Nanobody design against a UspA-like protein from Salinarchaeum

The site on this universal stress protein UspA-like protein sets a problem of mixed chemistry. Aromatic and aliphatic side chains on a helix and neighbouring strands lie among acidic and basic ones, so a binder must cover oily surface while accommodating both kinds of charge. All structures and outcomes here are computed predictions, untested by experiment.

Target sequence: MSYLVPFDDSPLSRTALRRAGEFGRVMDERVVALVVVPPSTDYAREKGWIDPGEPYDADRIERGLRAAAREIAPDAEVRVETTEETDYRASMTTDVVRRIRQVAGDLEASVLFIGTANAGSVVTPVASVGSPVSDDPQYDVHLVRHADEDLAD

Starting nanobody, the initial lead: DVQLVESGGGLVQPGGSLRLSCAASGRTSGIYLMGWFRQAPGKAREFVVAIWDDGNIIDAVSLEGRFTISRDNAKNTVYLQINSLRPEDTAVYYCASMVRRRDDESSPPSLSLYWGQGTLVTVSS

The predicted pose of the binder on its target:
Amino acid sequence: MSYLVPFDDSPLSRTALRRAGEFGRVMDERVVALVVVPPSTDYAREKGWIDPGEPYDADRIERGLRAAAREIAPDAEVRVETTEETDYRASMTTDVVRRIRQVAGDLEASVLFIGTANAGSVVTPVASVGSPVSDDPQYDVHLVRHADEDLAD
Amino acid sequence: DVQLVESGGGLVQPGGSLRLSCAASGRTSGIYLMGWFRQAPGKAREFVVAIWDDGNIIDAVSLEGRFTISRDNAKNTVYLQINSLRPEDTAVYYCASMVRRRDDESSPPSLSLYWGQGTLVTVSS
Repeated sequence: MSYLVPFDDSPLSRTALRRAGEFGRVMDERVVALVVVPPSTDYAREKGWIDPGEPYDADRIERGLRAAAREIAPDAEVRVETTEETDYRASMTTDVVRRIRQVAGDLEASVLFIGTANAGSVVTPVASVGSPVSDDPQYDVHLVRHADEDLAD
Repeated sequence: DVQLVESGGGLVQPGGSLRLSCAASGRTSGIYLMGWFRQAPGKAREFVVAIWDDGNIIDAVSLEGRFTISRDNAKNTVYLQINSLRPEDTAVYYCASMVRRRDDESSPPSLSLYWGQGTLVTVSS
């Protein structure tokens, strides 16, 4: 069993990762920080992973996000994923959310700690409370709506 | 340090309801998470529900929303409302509290976990 934390280094995702790390110690559960890096310069700029004018470099972005995750939750495993080539009608955010759900299923995660805009629409579709679907993974969703003050900057 | 005292356990019939309380006393500054666990005879302790100091709640999906946590910050007390009780809910219910303290402004905060003694809930006809 594991806790899964979609992580994009936003203040909310940093808070979600901290909570998962602390709660995982209490529960003696494995914590996985999931970093989804789609092949999109615009997406990376919107996330603040690269500066304006900085070229897209997936390896540099991944190293930065791993370092940020480790600083917040040193005991967490960091898993880096990309997205599949999208349908031209789908947004990159939709592809990222789909990848998060796939990894949650593959890991049989018991709890998702959600604090990212990528996962902001996850509360309803991946929350299985009150919607028991026999084929879906059974996990709780912890939605972080307010960042810890020391992680907001 | 922190002492946790549960109350409200007892014998109830299936379909009934019960409200448990957990009062924290002692050095309660720095409490940022309080929650409930349970242990049925012969089974491992399992998570039920927890509430953070900002009001965020996490609960076990398998319990189907029958367990509701609330808190009274003025009393350092959390409550567990258990509805639609079933025989499989028979267990010792434990309160837990996680305390974050910083001894030195330049040091990372330390974490301490405290447990209550437990209160027995028995569900039978």

Numbering runs sequentially along each chain and follows no antibody scheme. Changes are always in the binder.

1. The first round tries D54Y/I58P/L113E. In CDR2, D54 forms a salt bridge with target R19 and I58 covers target F23, V111, F113 and H142; L113 in CDR3 rests on target V26. Introducing these changes is predicted to lower affinity sharply. No reliable pose emerges, plausibly because an ion pair and two hydrophobic contacts are disturbed together.

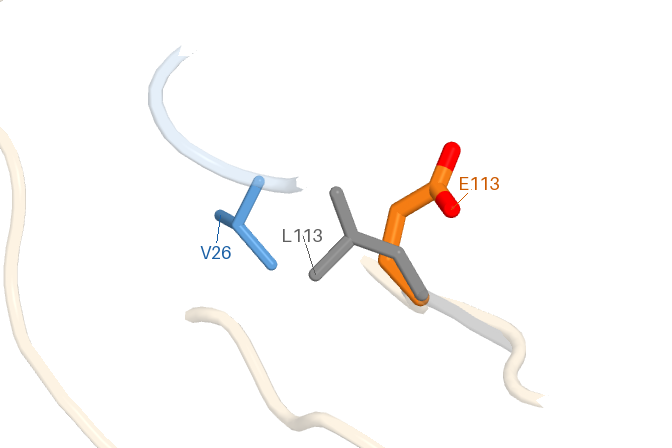
L113E laid onto the earlier pose beside target V26, with the old side chain gray, the new one orange and target residues blue. Throughout, dashed lines are the polar contacts of just the one model drawn; only those that persist from model to model count as bonds in the text.

2. G30S/N56D changes a CDR1 glycine with no lasting contact and a CDR2 asparagine lying against target H142. The variant is predicted to bind about as tightly as the current lead, which stays. D56 forms salt bridges with target R19 and R145, but binder W52 leaves target F23, perhaps cancelling the benefit.

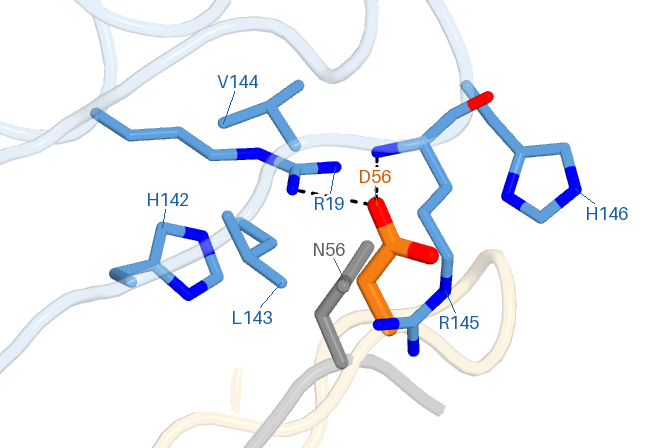
N56D with target R19, H142 and R145.

3. I58L/S112E alters the isoleucine on the hydrophobic patch around target F23 and a CDR3 serine without steady contact. The modelled result is a probable improvement, and this becomes the current lead. L58 keeps target F23 and V111, E112 finds no partner, and the backbone of framework V61 gains a hydrogen bond to target D140. Leucine's different branching may let the neighbouring backbone settle, though neither change is isolated.

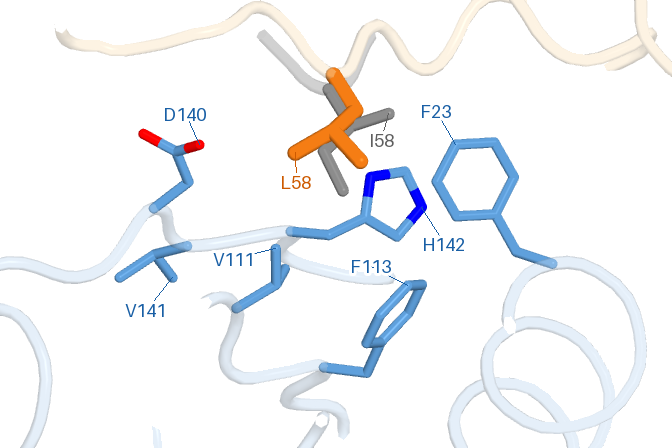
I58L with target F23, V111, F113 and H142.

4. In D59N/P109R, CDR2 residue D59 only grazes target D140, and CDR3 residue P109 has no regular partner. Introducing the pair lowers predicted affinity. The pose shifts and N59 sits free. R109 pairs with target E22, close to the like charge of target R18, while binder R100 loses its bridge to E22. One ion pair seems merely to replace another.

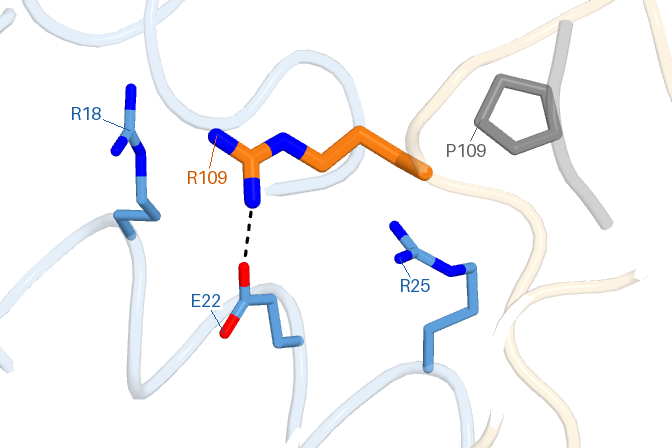
P109R with target R18, E22 and R25, the old binder laid onto the new pose.

5. Y32N/N56S shrinks two residues: Y32 in CDR1 leans on and hydrogen-bonds to target E22, and N56 touches target H142. The variant is expected to bind more tightly and becomes the current lead. N32 preserves the hydrogen bond, S56 donates or accepts one at target R19 and touches target R145, and binder W52 reaches target F113. Smaller polar groups may allow a closer approach.

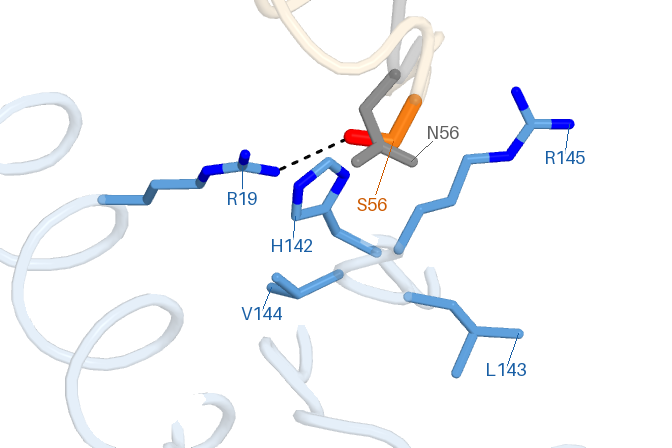
N56S with target R19, H142 and R145.

6. D54E/R100V changes both salt-bridging residues. D54 pairs with target R19 and hydrogen-bonds to the backbone of target R145 and H146; R100 in CDR3 pairs with target E22 and lies against target R18. The prediction is a large impairment. In a shifted pose, E54 retains R19 but not the backbone bonds, and V100 scarcely reaches E22. Aspartate's shorter reach may suit this spot, though the lost arginine could matter as much.

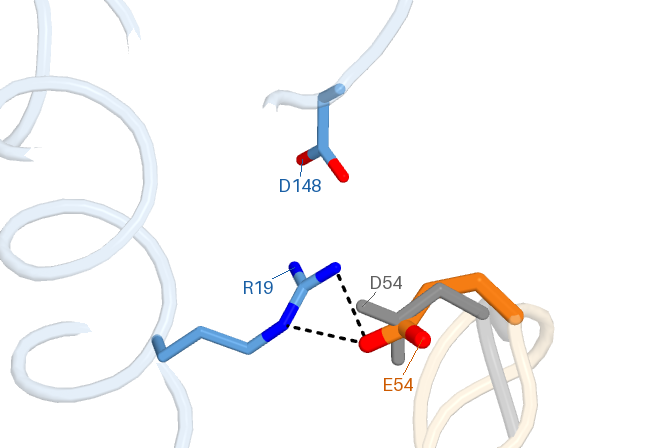
D54E with target R19 and D148, the old binder laid onto the new pose.

7. Next is D53N/M98V/P109R. D53 in CDR2 sits near the like charge of target D148, M98 in CDR3 lies on target E22 and V26, and P109 is free. Introducing all three raises predicted affinity, and they are carried forward. The pose shifts: V98 meets target E22 and R25, framework F37 gains target V26, and R109 hydrogen-bonds to the backbone of target E71. Removing the acid likely eases repulsion. P109R also featured in round 4, so its effect may depend on its companions.

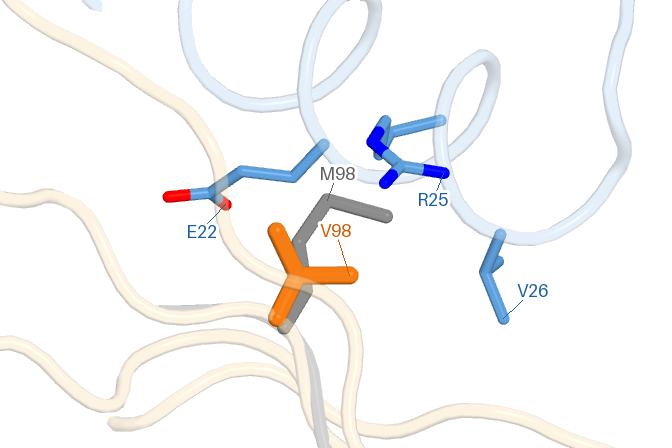
M98V with target E22, R25 and V26, the old binder laid onto the new pose.

8. In I57V/S106P/L111M, I57 in CDR2 brushes target H142 and S106 in CDR3 has no steady partner. L111, also in CDR3, lies on target E22 and R25, with a backbone hydrogen bond to the latter. The variant is predicted to bind less tightly than the current lead. V57 and P106 add no contacts, M111 trades its packing on R25 for target G21, and binder R100 leaves target R18. Unbranched methionine may fit this helix face less snugly.

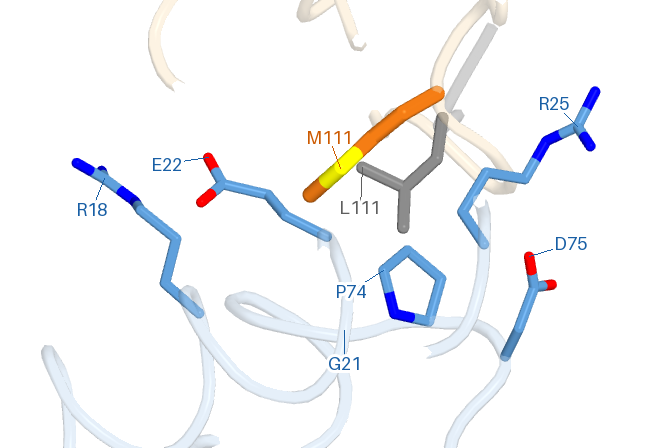
L111M with target G21, E22 and R25.

9. N32Y/L33S/L58I restores two starting residues and changes CDR1 residue L33, which covers target E22 and F23. N32 hydrogen-bonds to E22, and L58 touches target F23, F113 and H142. The computed outcome is a severe impairment, with no dependable pose. Since Y32 and I58 were tolerated at the start, suspicion falls on serine, which is too small and polar to cover F23.

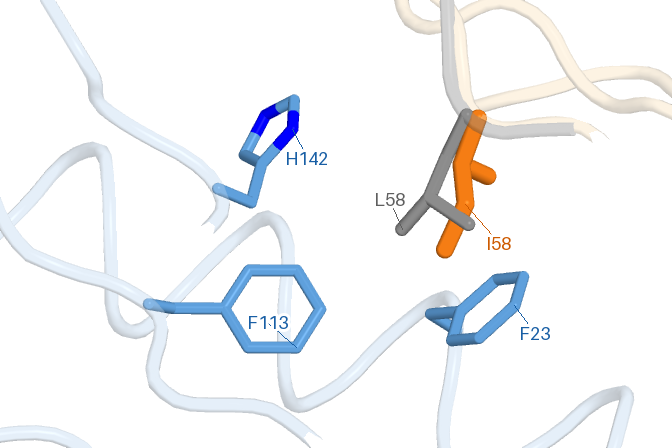
L58I laid onto the earlier pose, with target F23, F113 and H142.

10. L33S/S56D/V98M changes the leucine over target E22 and F23, the serine bonded to target R19, and the valine against target E22 and R25. Introducing them is predicted to weaken binding greatly. The pose moves, S33 loses contact, and binder N32 lets go of E22. D56 bridges to R19 and M98 reaches target F23 and V26, evidently without compensating. L33S is again the suspect.

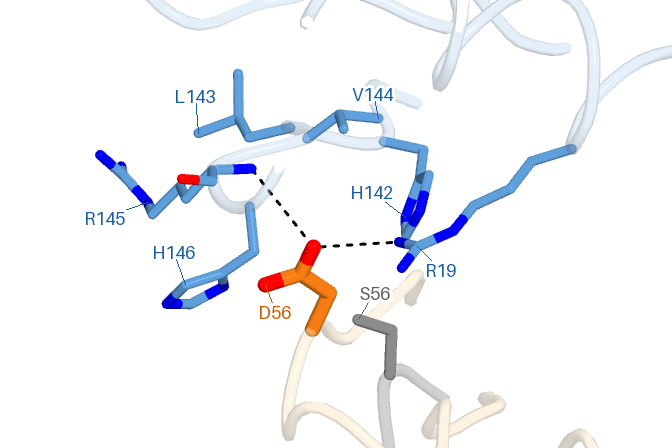
S56D with target R19, R145 and H146.

11. N32R/L33P/I57L revisits the CDR1 pair on target E22 and F23, along with the light contact of I57 on target H142. Predicted binding is about as tight as that of the current lead, which is kept. In a shifted pose, R32 bridges to E22 but nears target R18, P33 still covers F23, and the L57 backbone bonds to H142. Framework contacts with target V26 and M27 thin out, so gains and losses may balance.

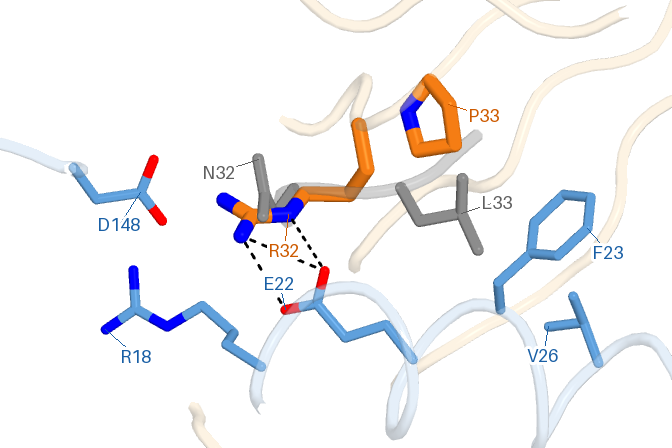
N32R and L33P with target R18, E22 and F23.

12. N32H/L58R/L111I changes the hydrogen-bonding partner of target E22, the leucine on target F23, F113 and H142, and the leucine on target E22 and R25. A large impairment is predicted. The nanobody docks differently: H32 just reaches target M27, R58 pairs with target D28, and I111 takes over the F23 patch. The cost of burying arginine's charge there probably drives the rearrangement.

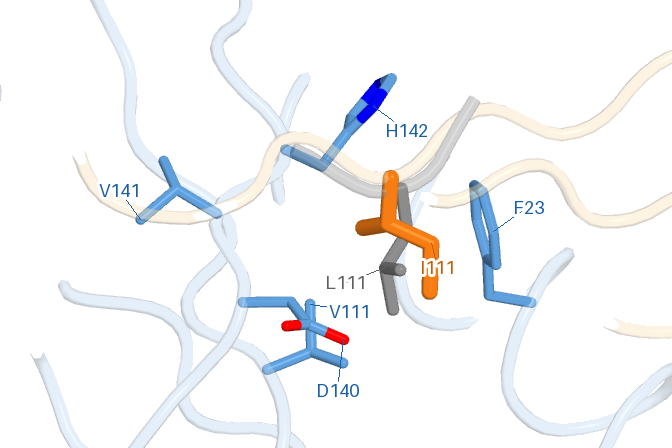
L111I with target F23, V111 and H142, the old binder laid onto the new pose.

13. In N32K/S56I/A96S, N32 and S56 hydrogen-bond to target E22 and R19 respectively, while A96 at the base of CDR3 skims target V26. Introducing the set lowers predicted affinity steeply. K32 touches E22 without a salt bridge, I56 hardly meets R19, and S96 still skims V26. Binder W52 loses target F113 and H142, suggesting that bulky, nonpolar I56 disturbs its neighbourhood as well as forfeiting a hydrogen bond.

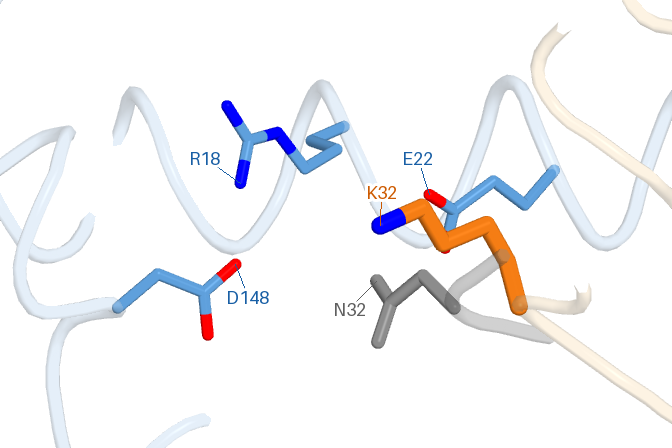
N32K with target R18, E22 and D148.

14. D59N/L111M combines an aspartate now without steady contact and the leucine lying along target E22 and R25. The variant is predicted to bind far less tightly than the current lead. N59 grazes target D140, and M111 touches target G21 and E22 but loses both packing and backbone bond to R25, while binder R100 regains its bridge to E22. Losing R25 may contribute, but the contacts do not explain so large a drop.

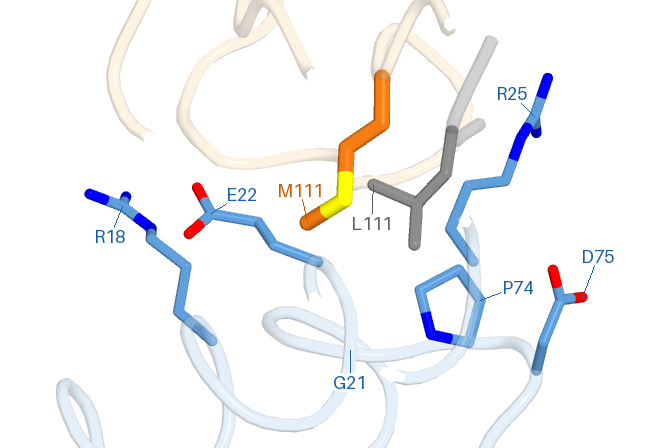
L111M with target G21, E22 and R25.

15. D54S/S56H/L113F replaces two partners of target R19, one ionic and one hydrogen-bonded, and the leucine on target R25 and V26. The modelled result is a heavy impairment, and no trustworthy pose is found. Lost pairing with R19 and crowding by the two rings are both plausible causes.

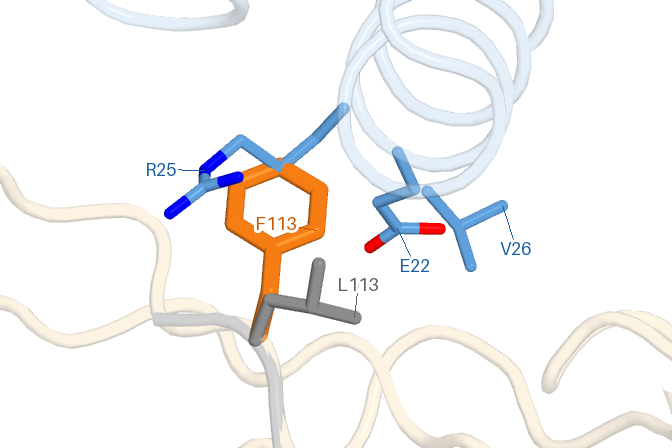
L113F laid onto the earlier pose, with target E22, R25 and V26.

The best design comes from round 7 and carries Y32N/D53N/N56S/I58L/M98V/P109R/S112E. It is predicted to bind far better than the starting nanobody, with a confidently modelled interface.

Final sequence: DVQLVESGGGLVQPGGSLRLSCAASGRTSGINLMGWFRQAPGKAREFVVAIWNDGSILDAVSLEGRFTISRDNAKNTVYLQINSLRPEDTAVYYCASVVRRRDDESSPRSLELYWGQGTLVTVSS

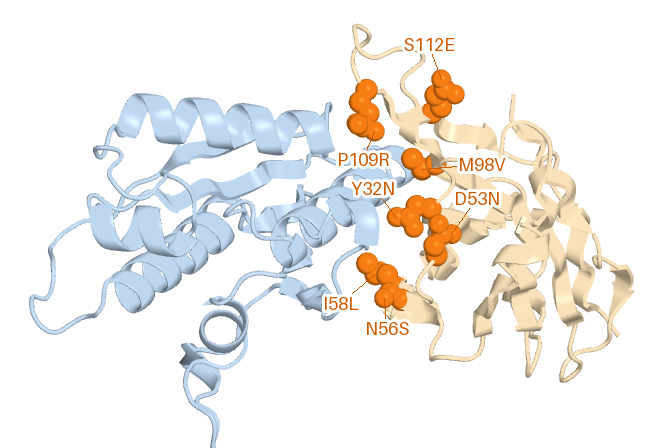
The final complex, target pale blue and binder pale orange, with side chains that differ from the start as orange spheres.

The predictions favor a hydrophobic centre with compact polar groups around it. Binder L33, F47, W52 and L58 cover target F23, with W52 and L58 extending to target F113 and H142. Binder F37, L113 and W115 cover target V26, and V98 and L111 lie along target E22 and R25. At the rim, the favored arrangement is aspartate at 54 and serine at 56 for target R19, asparagine at 32 for target E22, a neutral residue at 53 near target D148, and arginines at 102 and 109 toward target E71.

The predictions disfavor designs with serine at 33, proline or arginine at 58, bulky groups at 56, methionine at 111, asparagine at 59, or replacements for D54 or L113. Every change was tested in company, so these assignments remain inferences. New salt bridges bring no predicted gain in rounds 2, 4, 10 and 11, where existing contacts are lost in exchange.